A phenylalanine lies on a strand of the target, an invasion associated locus B family protein from Methylosinus, in a site bordered by acidic loops. The binder is an 87-residue helical miniprotein.

Target sequence: MLRARTAALFAALSGAASPATAQGRVWDYRFDAGEPPMAYLDYGVPETDDSLGGFHCAAHSGAVTVFISETDGKQKAGKAATAIFAVGETQTKIAGKLAPNEEAGVPSFEGRIAADDPIFAAMARGETLVVTIGGSKQSAPLKGVAGKVEKFVEACRKK

Starting binder: QSLRARFLRLQRRGLSPSGLESLFWRYQNRKYNYQRFLERARAERRQRGQRRFSPRDRREIAQLKARYLRLKSRFQRRLRQQLRRLQ

Predicted starting complex, target first:
């Protein structure tokens, strides 16, 4: 029996998502046919340095690098850190490290995951990606991302 | 061997020093942003039938290029340092 979930909860969440609208960030997929070829999937404002972060891979390597532009600054660059990426009930823990980001004034996060990690399929079907690194919690809406995620995964998948 | 290929080989071997992967990402992102802005500015200039960029566009192009090249230089220096240490 599906519980009677109140529309008020859903409406309150929608109101709380105002910062995403104000940021003007979009998902962007690109493929760079250099040598070696690389694929990128980024959530940011076009033509600016304003990005939550994203993913990249050497084409067909099976390995994806994850980058999150800003953390909460409570941990120093150079330290090990763990990011939790969540879409609904799908979670992936990503071991990584904090890196200097002098323009942001707080460290970035970088880590790696497999190109077949379940989080990518969840991103193609879900509504919101939530990224947690220590006390830092950020989110990106996933409306309209499915085709871009699918292209990215196919470009990164080991052959 | 290209700069990109050298970096990716270090990354695959687990030999990339702290901060180099972050610097690579930022460098690539600024390069891409510069290229997209330049393409758009060129298209708009052509649509207006002009030979030259506006002073505003010239300033923005110069700023974006300088930011990209600064990160490129930092990335190249850090990568070359690491390659020397591993010889």

All structures and binding outcomes here come from computer prediction, and none is a laboratory measurement. Each round mutates the binder and compares it with the baseline, the best design so far. The contact partners named are target residues.

Q: Binder Arg36, in helix 2, only grazes Asp28, Pro46 and Glu47. What does arginine 36 to alanine do?

A: Predicted binding is weaker, so the mutation is dropped. Alanine just brushes Glu47. Even a loosely placed positive charge probably helps between these acidic residues.

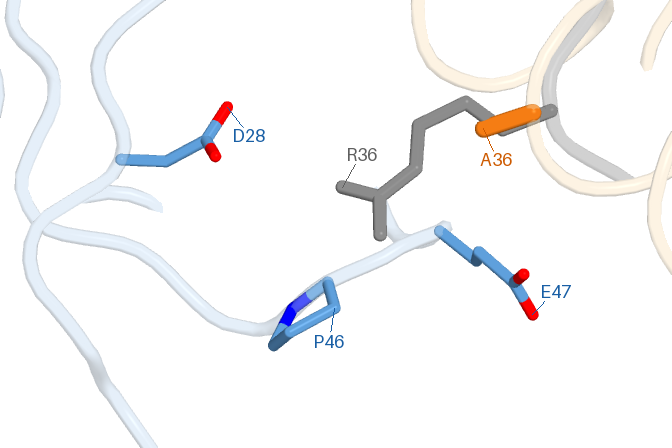
Arginine 36 to alanine beside Asp28, Pro46 and Glu47, with the old side chain gray, the new one orange and target residues blue. Dashes in these pictures mark polar contacts in a single prediction; the text follows the consensus of the predictions, so the two can differ.

Q: Binder Ser22 rests on Phe67, that strand phenylalanine, and makes a backbone hydrogen bond with Glu110. What if serine 22 to tyrosine accompanies arginine 36 to isoleucine?

A: The pair weakens predicted binding and is discarded. Tyrosine adds contacts with Ser69, Asn101 and Ser108, and isoleucine lies against Glu47, but binder Trp25 loses Gly54 and Phe55. Either the added bulk or the missing charge could be responsible.

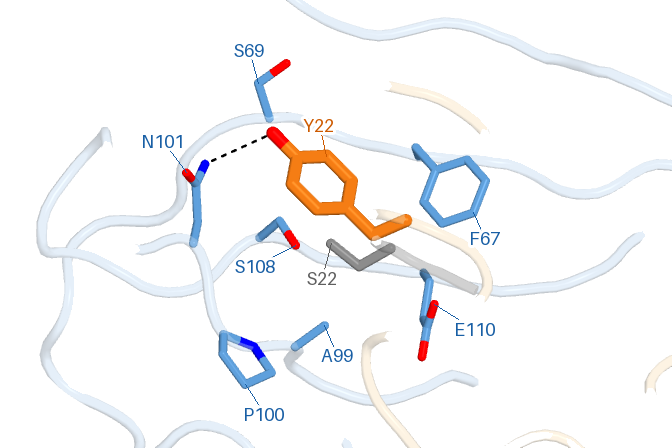
Serine 22 to tyrosine near target Phe67, Ser69, Asn101, Ser108 and Glu110.

Q: Binder Trp25, in helix 2, covers Asp42, Gly54, Phe55, His56 and Phe67. How does tryptophan 25 to tyrosine fare?

A: Predicted binding is stronger, and Tyr25 enters the baseline. The ring still meets His56 and Phe67 and now hydrogen bonds to Asp42. An aromatic with a hydroxyl tip seems to suit this partly polar surface.

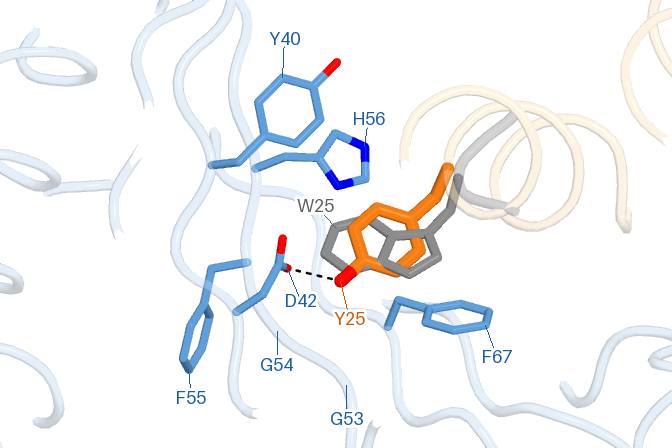
Tryptophan 25 to tyrosine among target Asp42, Gly54, Phe55, His56 and Phe67.

Q: Further along helix 2, binder Phe37 leans on Glu47. What follows from phenylalanine 37 to leucine?

A: Stronger predicted binding earns Leu37 a place in the baseline. Leucine touches the same glutamate, and binder Leu64 now reaches Thr48. The smaller side chain may let this target loop settle against the helices.

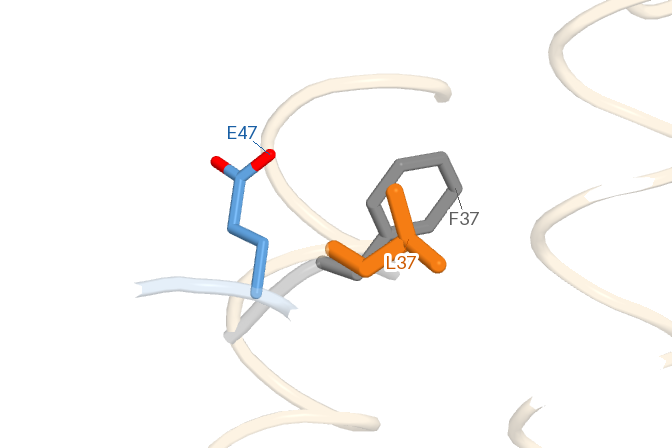
Phenylalanine 37 to leucine beside target Glu47.

Q: Binder Glu21 forms a salt bridge with Arg112 but sits near the like charge of Glu110. What about glutamate 21 to histidine?

A: Predicted binding is about the same, and the baseline stands. Histidine hydrogen bonds to His56 and Glu110 and touches Thr65. Relieving the repulsion may simply offset losing the bridge.

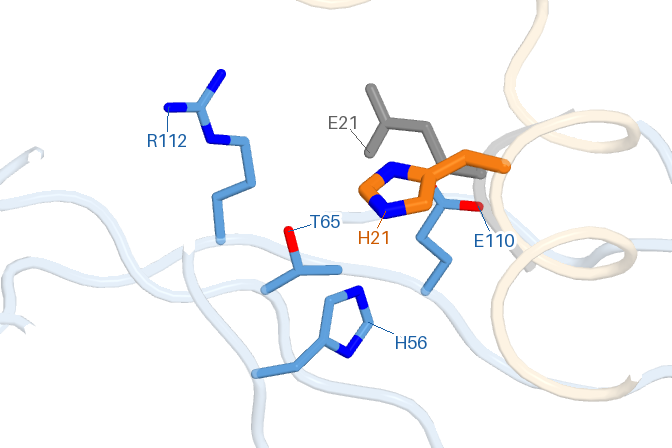
Glutamate 21 to histidine near target His56, Thr65, Glu110 and Arg112.

Q: In helix 3, binder Arg74 pairs with Glu102. What is the effect of arginine 74 to asparagine?

A: Little changes in predicted binding, so Arg74 stays. Asparagine hydrogen bonds to the same glutamate, suggesting that a neutral polar partner is enough.

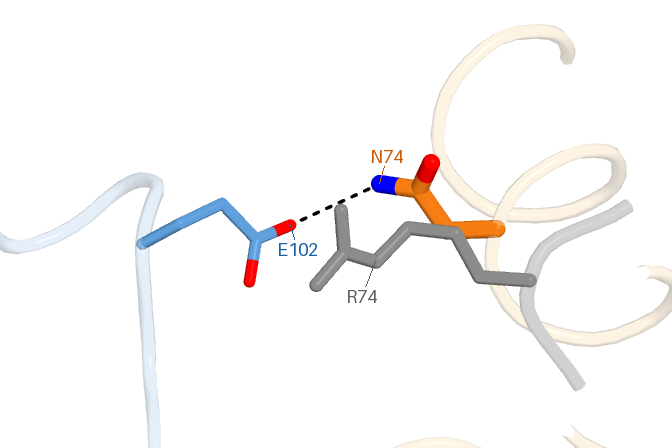
Arginine 74 to asparagine beside target Glu102.

Q: Binder Arg59 and Glu60, in helix 3, make no lasting target contact. What comes of arginine 59 to alanine with glutamate 60 to arginine?

A: Together they strengthen predicted binding, and both are kept. Ala59 stays off the target, while Arg60 forms a salt bridge with Glu47. Reversing the charge beside an acidic loop is a plausible cause, but neither mutation is tested alone.

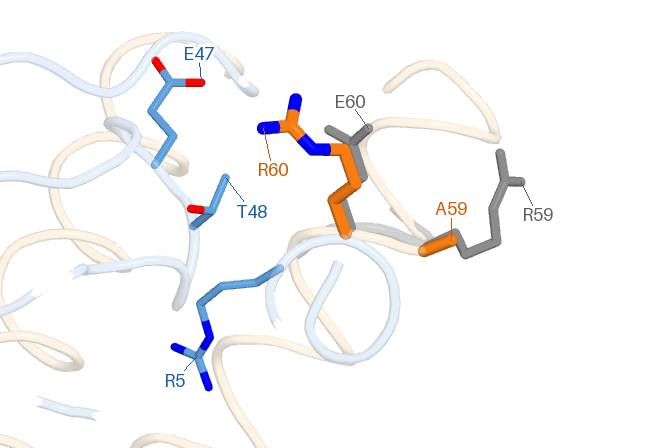
Glutamate 60 to arginine and arginine 59 to alanine, with target Arg5, Glu47 and Thr48.

Q: Binder Leu8, in helix 1, nestles against Pro36 and Met38. Binder Arg26 lies on Phe67, hydrogen bonds to Asn101 and pairs with Glu103. How do leucine 8 to valine and arginine 26 to tyrosine fare together?

A: Predicted binding weakens, and neither is kept. The shorter valine misses Met38. Tyrosine adds hydrogen bonds to Ser69 and Ser108 but gives up the salt bridge. Either loss could matter.

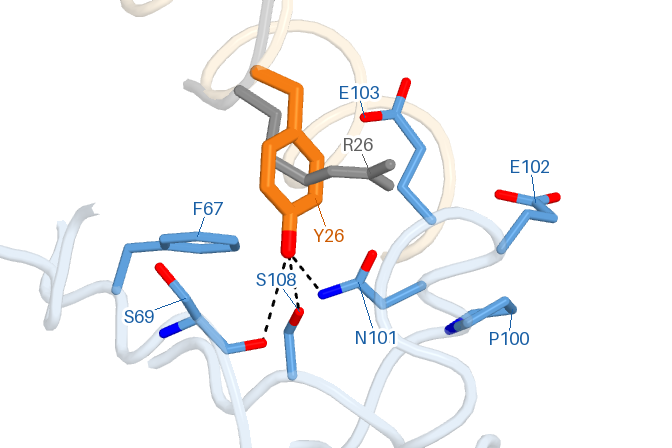
Arginine 26 to tyrosine near target Phe67, Ser69, Asn101, Glu103 and Ser108.

Q: Binder Arg36 now bridges to Asp28 and touches Pro46, while Arg60 pairs with Glu47. What happens with arginine 36 to histidine plus arginine 60 to histidine?

A: Predicted binding is far weaker, so both arginines remain. The histidines hydrogen bond to Glu47, but the salt bridges vanish. Shorter and mostly uncharged, histidine is probably a poor substitute in this acidic region.

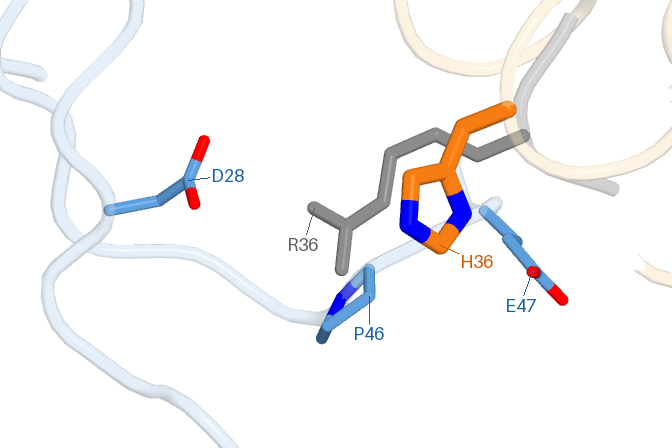
Arginine 36 to histidine beside target Asp28, Pro46 and Glu47.

Q: Neither binder Arg12, in helix 1, nor Phe53, in a loop, steadily touches the target. What about arginine 12 to alanine with phenylalanine 53 to proline?

A: Predicted binding holds level, and the baseline is unchanged. The replacements also stay clear of the target, which likely explains the tie.

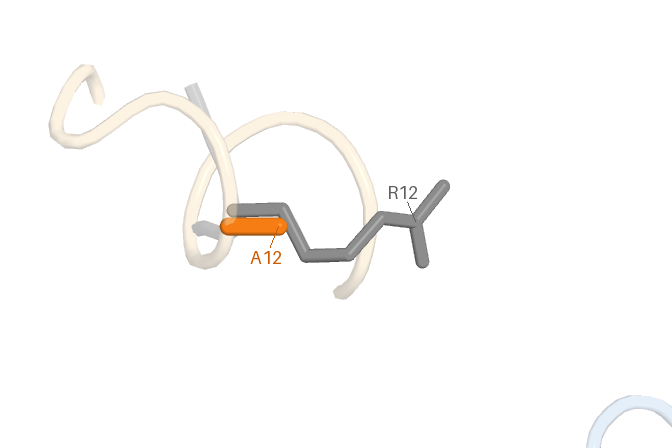
Arginine 12 to alanine, with no target residue close enough to draw.

Q: Binder Glu21 pairs with Arg112 near Glu110, and Arg60 with Glu47. What results from glutamate 21 to glutamine with arginine 60 to glutamate?

A: There is no clear change in predicted binding, and neither is adopted. Gln21 rests on Thr65 and Glu110, while Glu60 loses hold of the target. Either the effects cancel or the Arg60 bridge matters less than it seemed.

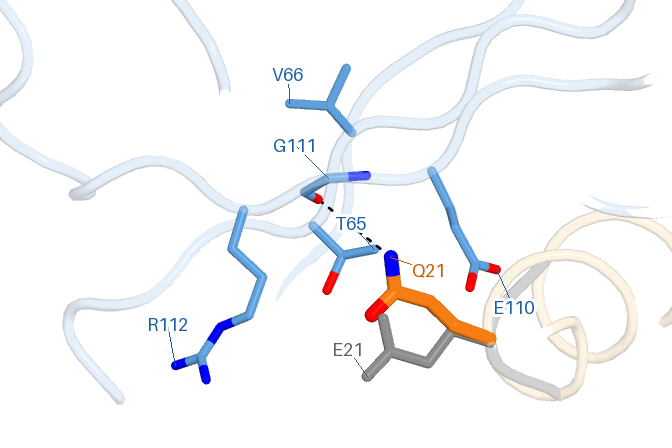
Glutamate 21 to glutamine near target Thr65, Glu110 and Arg112.

Q: Binder Arg26 engages Phe67, Asn101 and Glu103. What does arginine 26 to tyrosine do alone?

A: It makes predicted binding far weaker and is dropped. Tyrosine keeps Phe67 and Asn101 and hydrogen bonds to the Ser69 backbone, yet cannot pair with Glu103. That charge pairing appears to outweigh the new bond.

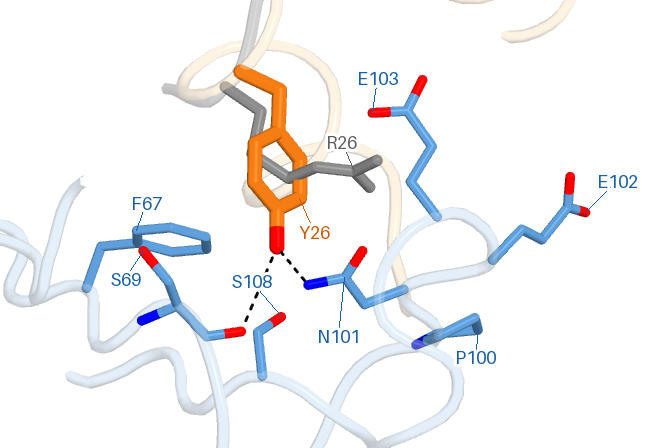
Arginine 26 to tyrosine among target Phe67, Ser69, Asn101 and Glu103.

Q: Binder Leu8 contacts Pro36 and Met38, and Arg67, in helix 3, bridges to Asp49. How does leucine 8 to glutamine with arginine 67 to phenylalanine turn out?

A: Far weaker predicted binding rules the pair out. Glutamine keeps only Pro36, and phenylalanine lies against Glu103 without the Asp49 bridge. Hydrophobic packing and charge pairing suffer together, so their shares are unknown.

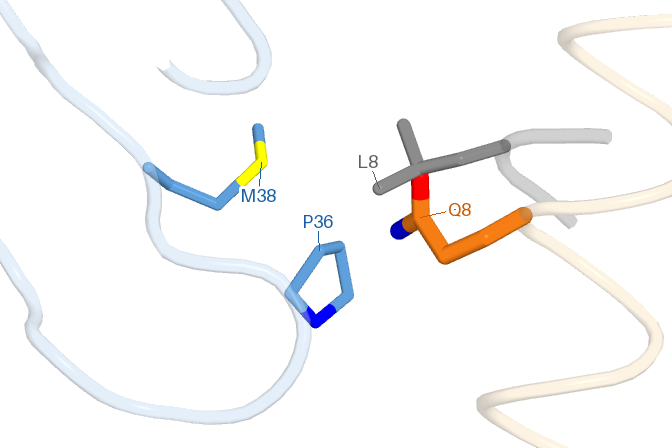
Leucine 8 to glutamine beside target Pro36 and Met38.

Q: Binder Tyr32, in helix 2, hydrogen bonds to Asp28 and lies against the target's Arg30. What about tyrosine 32 to glutamate?

A: Predicted binding is weaker, so Tyr32 stays. Glutamate gains a salt bridge with that arginine but loses the bond to Asp28, whose negative charge may also repel it.

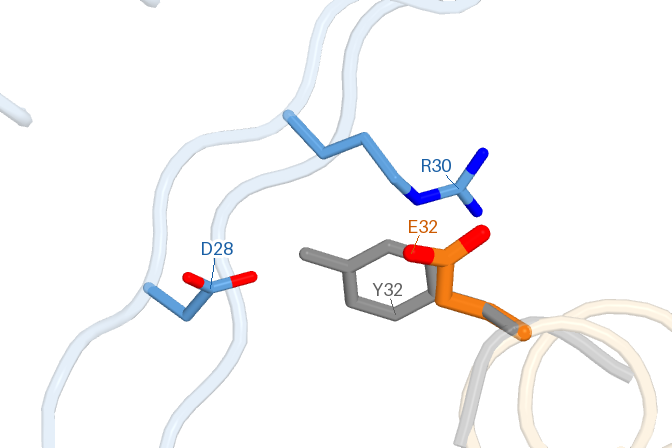
Tyrosine 32 to glutamate beside target Asp28 and Arg30.

Q: Binder Gly19, in a loop, makes a backbone hydrogen bond with Glu110, and Leu37 touches Glu47. What follows from glycine 19 to lysine with leucine 37 to arginine?

A: The result is weaker predicted binding, and both are discarded. Lys19 bridges to Glu102 and Arg37 to Glu47, but binder residues 19 and 22 lose their hydrogen bonds with Glu110. Those bonds may be worth more than extra charges.

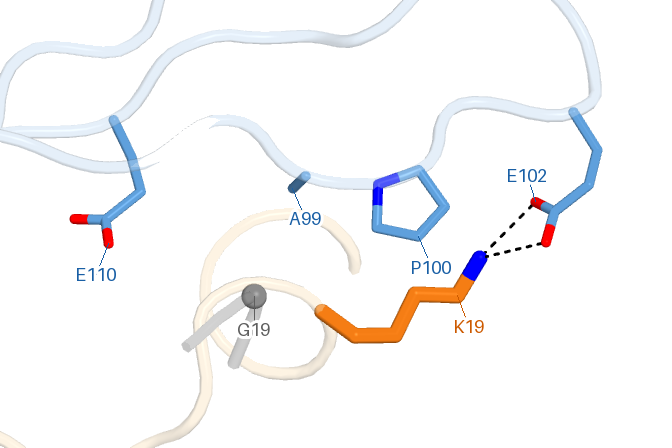
Glycine 19 to lysine near target Pro100, Glu102 and Glu110.

Q: Binder Asn29, in helix 2, only skims the target's Arg30, Asp42 and Ser51. What does asparagine 29 to glutamate do?

A: Predicted binding becomes far weaker, and Asn29 is retained. Glutamate puts a negative charge beside Asp42, the partner of binder Tyr25, so repulsion is the likely cause.

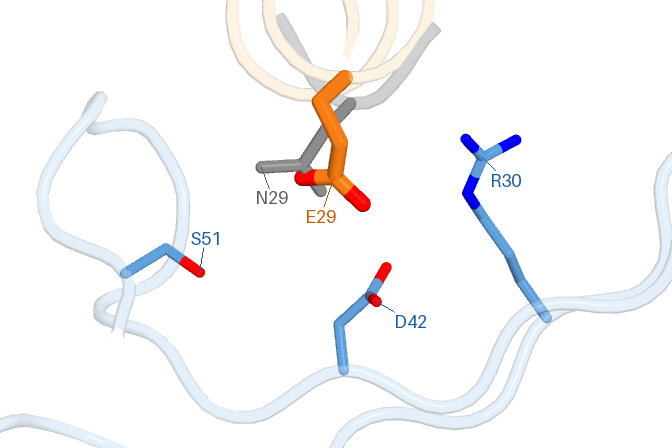
Asparagine 29 to glutamate near target Arg30, Asp42 and Ser51.

Q: Binder Ser54 sits in a loop without a lasting target contact. What about serine 54 to aspartate?

A: Predicted binding is essentially unchanged, as is the baseline. Aspartate makes no steady contact either and is probably too distant to be repelled.

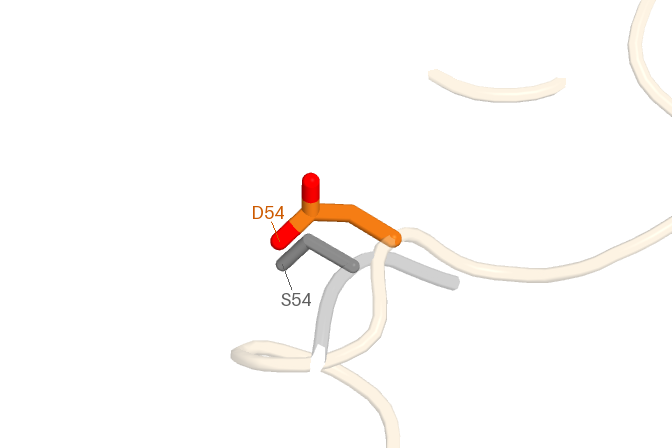
Serine 54 to aspartate, with no target residue close enough to draw.

Q: Binder Arg26 engages Phe67, Asn101 and Glu103, while Arg36 meets Asp28 and Pro46. How do arginine 26 to leucine and arginine 36 to alanine fare?

A: They weaken predicted binding and are dropped. Leucine keeps only Phe67, and alanine hardly reaches Glu47. The lost salt bridges are a likely reason, consistent with earlier rounds at both positions.

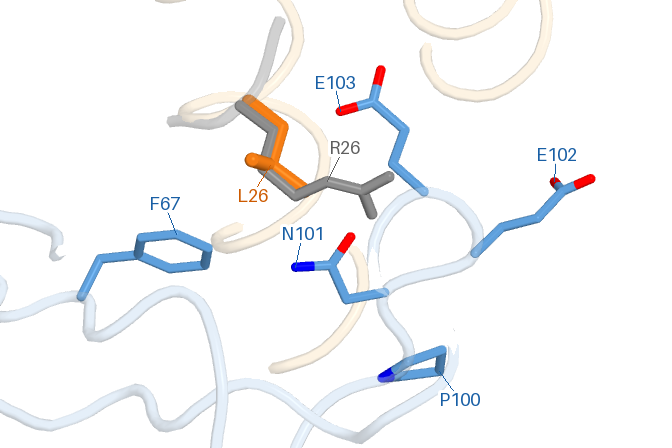
Arginine 26 to leucine near target Phe67, Asn101 and Glu103.

The best design carries tryptophan 25 to tyrosine, phenylalanine 37 to leucine, arginine 59 to alanine and glutamate 60 to arginine. Its predicted binding is far stronger than the starting binder's, and its interface is modelled with confidence.

Final binder: QSLRARFLRLQRRGLSPSGLESLFYRYQNRKYNYQRLLERARAERRQRGQRRFSPRDRARIAQLKARYLRLKSRFQRRLRQQLRRLQ

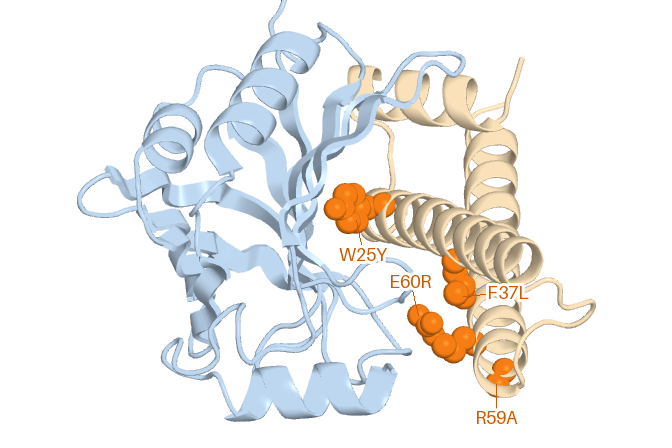
The final complex, with the target pale blue, the binder pale orange and side chains that differ from the start as orange spheres.

The predictions favor an interface carried by binder helix 2. They prefer tyrosine at 25, spanning the target's Asp42, His56 and Phe67, tyrosine at 32 for Asp28, and leucine at 37 against Glu47. Arginine suits binder position 26, facing Glu103, and 36, facing Asp28. Paired mutations give less certain support to binder Leu8 on Pro36 and Met38, small residues at 19 and 22 by Glu110, and arginines at 60 and 67 facing Glu47 and Asp49. Binder positions 21 and 74 tolerate the polar replacements tried.

The predictions disfavor glutamate at binder positions 29 and 32, near target aspartates, and removing the arginine at 26 or 36. Even against this acidic site, a new salt bridge does not guarantee stronger predicted binding when it displaces existing hydrogen bonds.